# Shaping a nanobody against ATP synthase subunit F

An aspartate sits between a valine and a proline in a loop of A-type ATP synthase subunit F from Methanococcoides burtonii, placing a negative charge among greasy neighbors. That loop and the helices beside it form the site for this nanobody.

Target sequence: MELAVVGSSEFVTGFRLAGIKKIYEAKSDELESVVTKVLKDSDVGIFVIHEDDFNKLPEILRDTLSESVDPTVVTLGGTGESSNLREKIKQSVGVDLWK

Starting nanobody: EVQLVESGGGLVQPGGSLRLSCAASGFPIDYGYPIHWVRRAPGKGEELVARLYPYIDLTYYADSVKGRFTISADISKNTAYLQMNSLRVEDTAVYYCARSRRFLGPRGSIINADHWGQGTLVTVSS

Folding the sequences together gives this model.
């Protein structure tokens, strides 16, 4: 079970530096297709997306992500390099994925 | 009001085929709600047979039916289907159509349903 990250270059950079392998750098016109790809990926158990990108998705996908049991969806604000990124994810999903 | 109405059950010989229908009303079937086919055989609990998430065309099948059953939907008729081929005696059960508000990914076998149809009986015997 892996963590996947979708977002802008600036958002995903912190996750890439933290060793996350499933990084999806996506522009606004690519967001829907990338999100769909992640939802179909059986290896992904945690799906991280920036709140700005989440809000750009069609309503049906926003509802899907909000009601998702598997994968667990985490919506974060700010850049991937700002604040306690590791701790924010731990608080959201209840486990430390970097251990 | 959400309603699900199954049809298409009946008696069939081993090796035969049936197609079950689940007519949905009260919500568009291509919206983000997974549609399930669940069966209950005599003396057994519920088994998730197949699940379809129509918007992204994501399917799940129980190992017992892979390669023999196909779940699909016709958006214009707001109807889901279960095509059952190469039927076996152990496929005998009441088949239910069910809907969930929760997304369950490609590896989940959990039944999480908020609305159920009344069921349609499938009997496979010589």
């Amino acid at each position: 079970m892996e963590l996947a990250v979708v977002g802008s270059s600036e958002f995903v950079t912190g996750f890439r530096l933290a060793g996350i392998k499933k990084i999806y750098e996506a522009k606004s016109d690519e967001l829907e297709s990338v999100v769909t790809k992640v939802l179909k990926d059986s290896d992904v158990g945690i799906f991280v997306i920036h709140e700005d990108d989440f809000n750009k998705l069609p309503e049906i996908l926003r509802d899907t992500l909000s009601e998702s049991v598997d994968p667990t969806v985490v919506t974060l604000g700010g850049t991937g390099e700002s604040s306690n990124l590791r701790e924010k994810i731990k608080q959201s999903v209840g486990v430390d994925l970097w251990k | 009001e959400v309603q699900l109405v199954e049809s298409g059950g009946g008696l069939v010989q081993p090796g035969g085929s049936l197609r079950l229908s689940c007519a949905a009303s009260g919500f568009p079937i291509d919206y983000g709600y997974p549609i399930h086919w669940v069966r209950r055989a005599p003396g057994k609990g519920e088994e998730l047979v197949a699940r379809l998430y129509p918007y992204i065309d994501l399917t799940y099948y129980a190992d017992s039916v892979k390669g023999r059953f196909t779940i699909s939907a016709d958006i214009s008729k707001n109807t889901a289907y279960l095509q059952m081929n190469s039927l076996r005696v152990e496929d005998t059960a009441v088949y239910y159509c069910a809907r969930s508000r929760r997304f369950l990914g490609p590896r989940g076998s959990i039944i999480n349903a908020d609305h159920w149809g009344q069921g349609t009986l499938v009997t496979v015997s010589s």

Every structure and outcome here is a computational prediction, not a measurement. Residues are numbered sequentially along each chain, not by an antibody scheme.

At the start, the nanobody's CDR3 loop lies along target residues E67 to P71, which include that aspartate, D70. CDR2 meets the helices around target T36 and T64, while CDR1 reaches target I60 and D63. Each candidate is made from the best design so far, the incumbent, and its changes carry forward only if it takes over.

1. Predicted binding with R107Y worsens. In CDR3, the arginine forms a salt bridge with target D70 and hydrogen bonds to the backbone of target S42 and V44. Tyrosine keeps the S42 bond but merely rests against D70, and CDR2 loses some contact too. A neutral ring seems a poor substitute for arginine's branching polar tip in this pose.

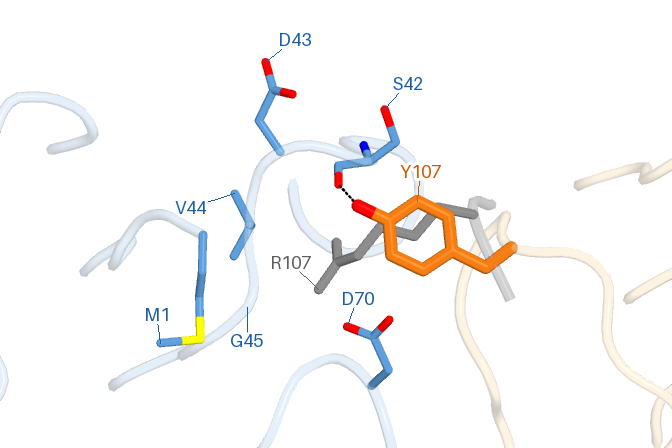
R107Y near target S42, V44 and D70, with the old side chain in gray, the new one in orange and target residues in blue. The close-ups each come from a single predicted structure, whose polar contacts are dashed; the discussion ignores those that don't recur across predictions.

2. Y53L/I56W is predicted to bind more loosely than the incumbent. In CDR2, Y53 hydrogen bonds to target T64, and I56 nestles against target T36, L39 and K40. The candidate cannot be placed reliably, so the cause is uncertain: leucine has no hydroxyl to offer, and tryptophan may be too bulky for that helix surface.

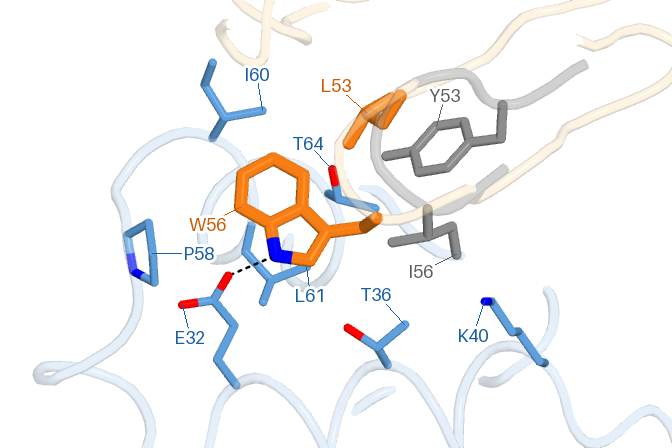
Y53L/I56W with target T36, K40 and T64.

3. For R102N/F103H/R107F, the model gives severely impaired binding. The incumbent's R102 lies against target V69, while its F103 sits among target L39, T64, S68 and P71. No dependable pose emerges for the candidate. A smaller, more polar histidine may fill that pocket poorly, and phenylalanine cannot make R107's polar bonds, but the blame cannot be divided.

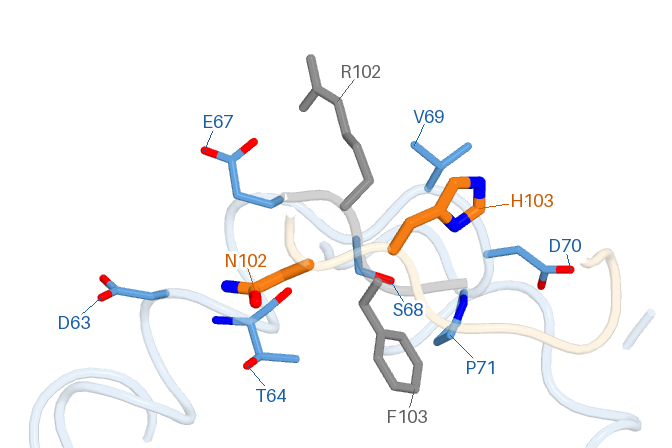
R102N/F103H with target T64, S68, V69 and P71.

4. With Y55A/P106H introduced, computed affinity falls. Binder Y55 covers target I60 and L61 and hydrogen bonds to target E32, while binder P106 rests on target K40 and S42. The new arrangement is uncertain. Alanine plausibly leaves the hydrophobic patch uncovered, and losing proline may loosen the CDR3 turn.

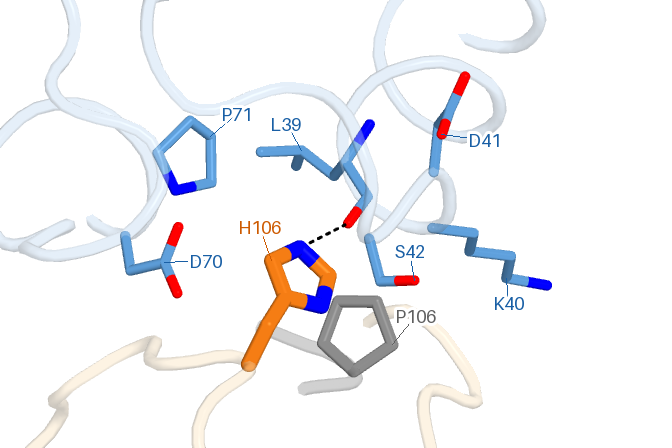
P106H beside target K40, D41 and S42.

5. Modelled binding with Y55V/G105Q worsens sharply. The ring at binder position 55 goes again, along with a glycine whose backbone hydrogen bonds to that of target D70. Valine may be too short, or glutamine may crowd the close approach between the chains, though there is no trustworthy pose to confirm either idea.

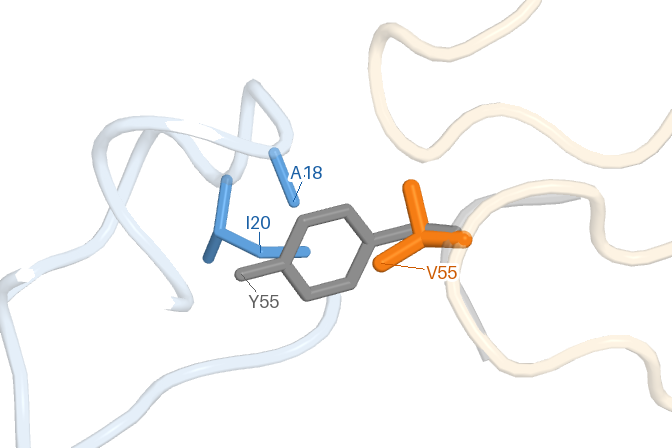
Y55V with target A18 and I20, the old binder overlaid on the new pose.

6. L104Y/G105N/R107W is predicted to be about level with the incumbent. The pose, however, shifts. Binder Y104 takes over the pocket formed by target L39, T64, S68 and P71, while binder F103 and N105 meet target V69, and W107 lies on target K40 and S42. Binder Y31 loses its hold on target I60 and D63. The pocket ends up with an aromatic ring again, which may explain why so much rearrangement costs so little.

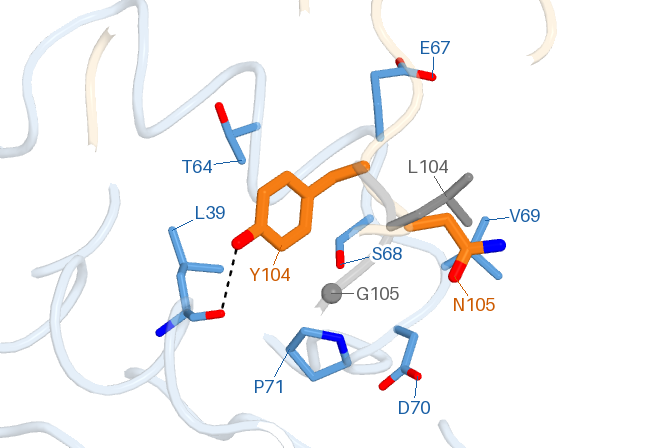
L104Y/G105N with target L39, T64, V69 and P71.

7. The model reports essentially unaltered binding for Y55H. Histidine gives up tyrosine's contacts with target E32 and L61, stays against target I60, and hydrogen bonds to target T64, which binder Y53 releases. The E32 bond therefore looks replaceable, at least with a ring still in place.

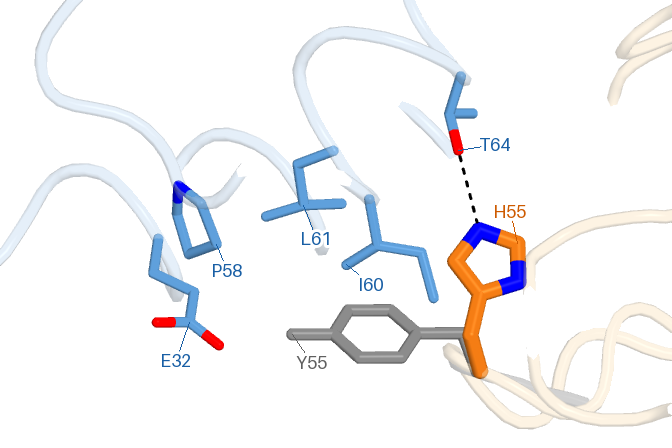
Y55H among target E32, I60, L61 and T64.

8. With I29L/Y31K/L104D, expected affinity holds steady. Binder position 29 has no lasting contact before or after. K31 trades tyrosine's contacts with target I60 and D63 for a salt bridge to target E59, and D104 only grazes target V69, where leucine sat snugly. Binder F103 gains a backbone bond to target D70 as Y53 leaves target T64, so gains and losses may cancel.

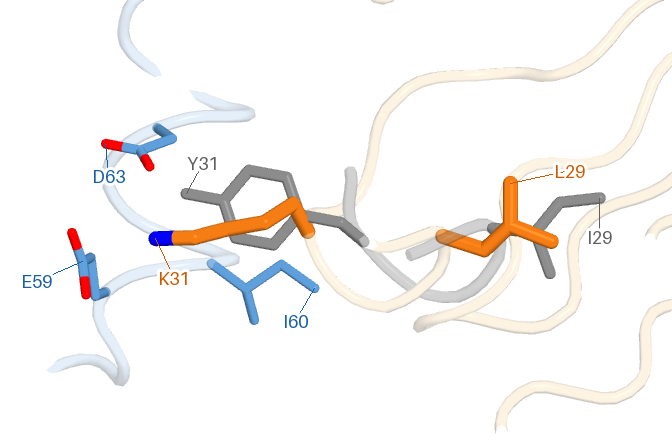
I29L/Y31K with target E59, I60 and D63.

9. Predicted binding with Y31K/Y55F holds. This time the lysine only brushes target I60. Phenylalanine lacks the hydroxyl that reached target E32 but lies against target I60 and T64. Binder Y53 again loses T64, while R102 gains a bond to the backbone of target E67. Neither replaced tyrosine's hydroxyl appears essential.

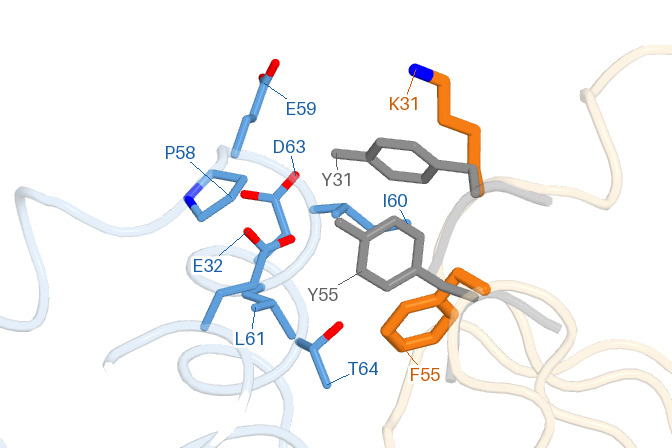
Y31K/Y55F with target E32, I60, D63 and T64.

10. G105K probably binds more loosely than the incumbent, according to the prediction. Here the glycine that pairs with the backbone of target D70 is changed alone, and the binder finds no convincing placement. A long side chain likely fits badly there. Asparagine was tolerated in candidate 6, but with other changes and a shifted pose.

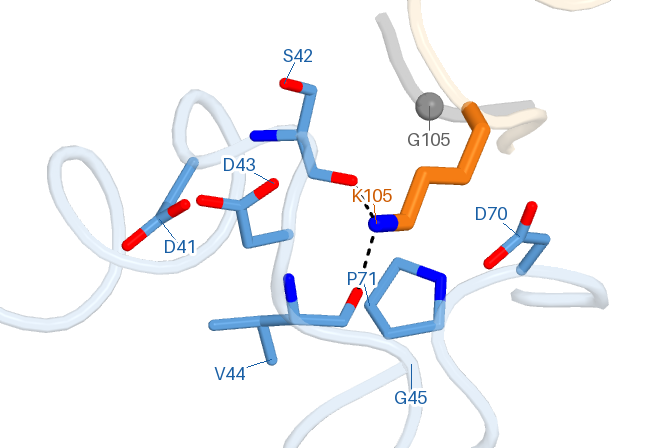
G105K near target S42, D70 and P71.

11. For F103R/R107F, the model gives impaired binding. The changes remove both the ring seated between target L39 and P71 and the arginine paired with target D70. The new contacts cannot be read with confidence. Burying a charge in that largely nonpolar pocket could be costly, although candidate 1 shows that replacing R107 can hurt by itself.

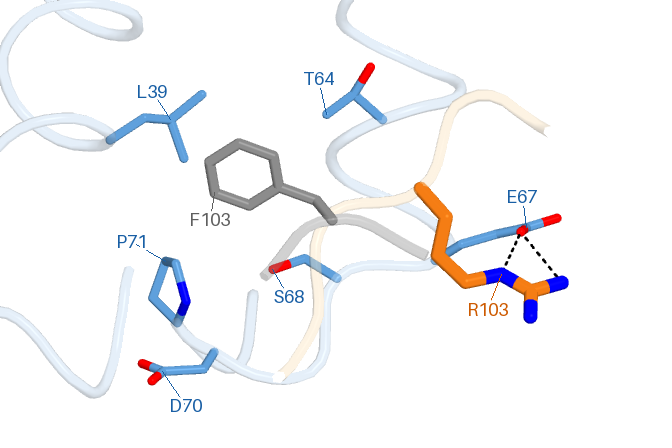
F103R with target L39, T64, S68 and P71.

12. With P34S/L104Y introduced, computed affinity rises, and this candidate becomes the incumbent. Binder position 34 makes no consistent contact as either residue, and Y104 leans on target V69 as leucine did. The new contacts come from binder R101, which forms a salt bridge with target D63 and lies against target E67. Serine may let the loops settle differently, or tyrosine may cover V69 better, but neither is tested alone.

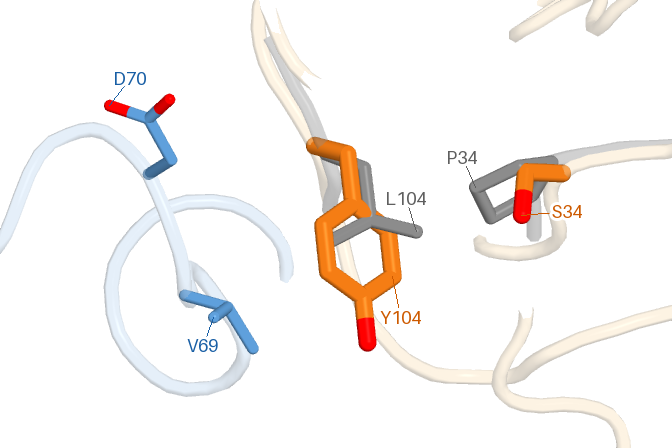
P34S/L104Y with target V69 and D70.

13. Modelled binding with Y53H/R102K/G108N improves, and these changes carry forward too. H53 preserves tyrosine's hydrogen bond and packing with target T64. K102 keeps the contacts that arginine makes in the incumbent, touching target V69 and forming a salt bridge with target E67. N108 hydrogen bonds to target D70, which glycine hardly reached. Meanwhile, binder R101 gains a salt bridge to E67, and R107 loses its own to D70. The reorganized polar contacts may account for the gain, though no single change can claim it.

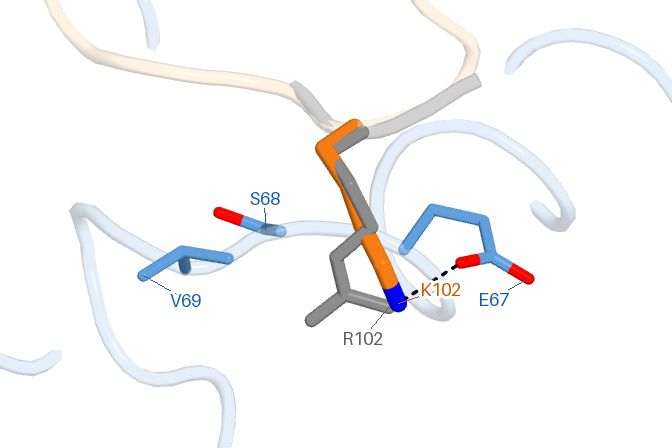
R102K beside target E67, S68 and V69.

14. Y31G is predicted to bind slightly more tightly than the incumbent and replaces it. The tyrosine was hydrogen bonding to target E59 and D63 and resting on target I60, whereas glycine scarcely reaches I60. The contacts do not explain this small gain.

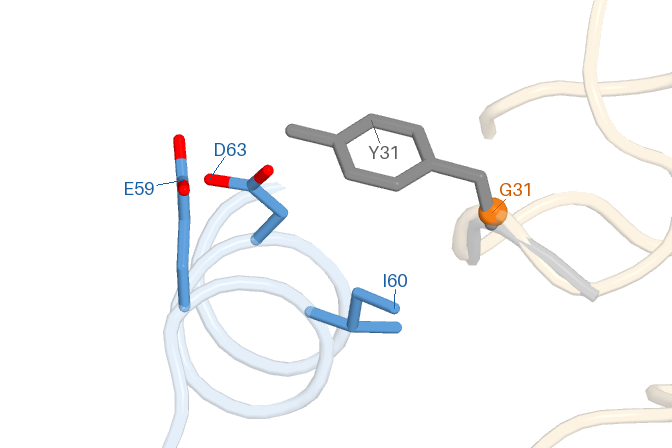
Y31G near target E59, I60 and D63.

The best design overall is candidate 14, carrying Y31G/P34S/Y53H/R102K/L104Y/G108N. Its interface is confidently modelled, and its predicted binding is far better than that of the starting nanobody.

Final sequence: EVQLVESGGGLVQPGGSLRLSCAASGFPIDGGYSIHWVRRAPGKGEELVARLHPYIDLTYYADSVKGRFTISADISKNTAYLQMNSLRVEDTAVYYCARSRKFYGPRNSIINADHWGQGTLVTVSS

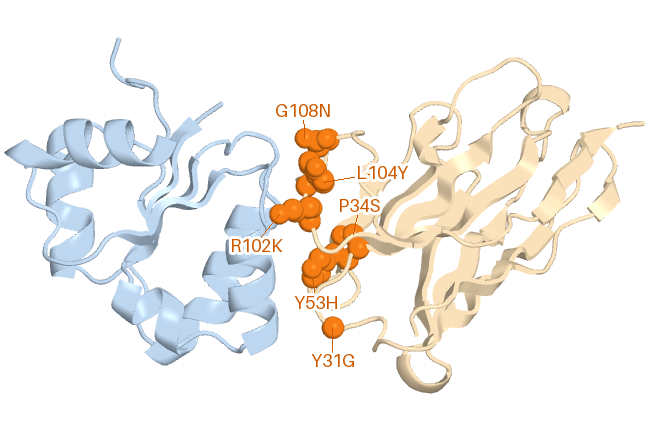
The whole final complex, with the target in pale blue, the binder in pale orange and side chains that differ from the start as orange spheres.

What does this target want from a binder? The predictions favor a CDR3 that pairs backbone to backbone with target E67, V69 and D70 and seats an aromatic ring, here F103, among target L39, T64, S68 and P71. In the best design, binder Y104 covers V69, G105 allows a close approach, and P106 rests on target K40 and S42. Around that core, the favored side chains are positive at binder 101 and 102, facing target E67, and hydrogen bond donors at 107 and 108, facing target S42 and D70.

In CDR2, the predictions favor a hydrogen-bonding ring at 53 for target T64, a ring at 55 over target I60 (tyrosine, histidine or phenylalanine), and the original isoleucine at 56 against target T36 and L39. Binder position 31 needs no side chain.

They disfavor lysine at binder 105 and tyrosine at 107, each harmful alone. Less certainly, because these came in combinations, they also argue against histidine or arginine at 103, small side chains at 55, and extra bulk at 56.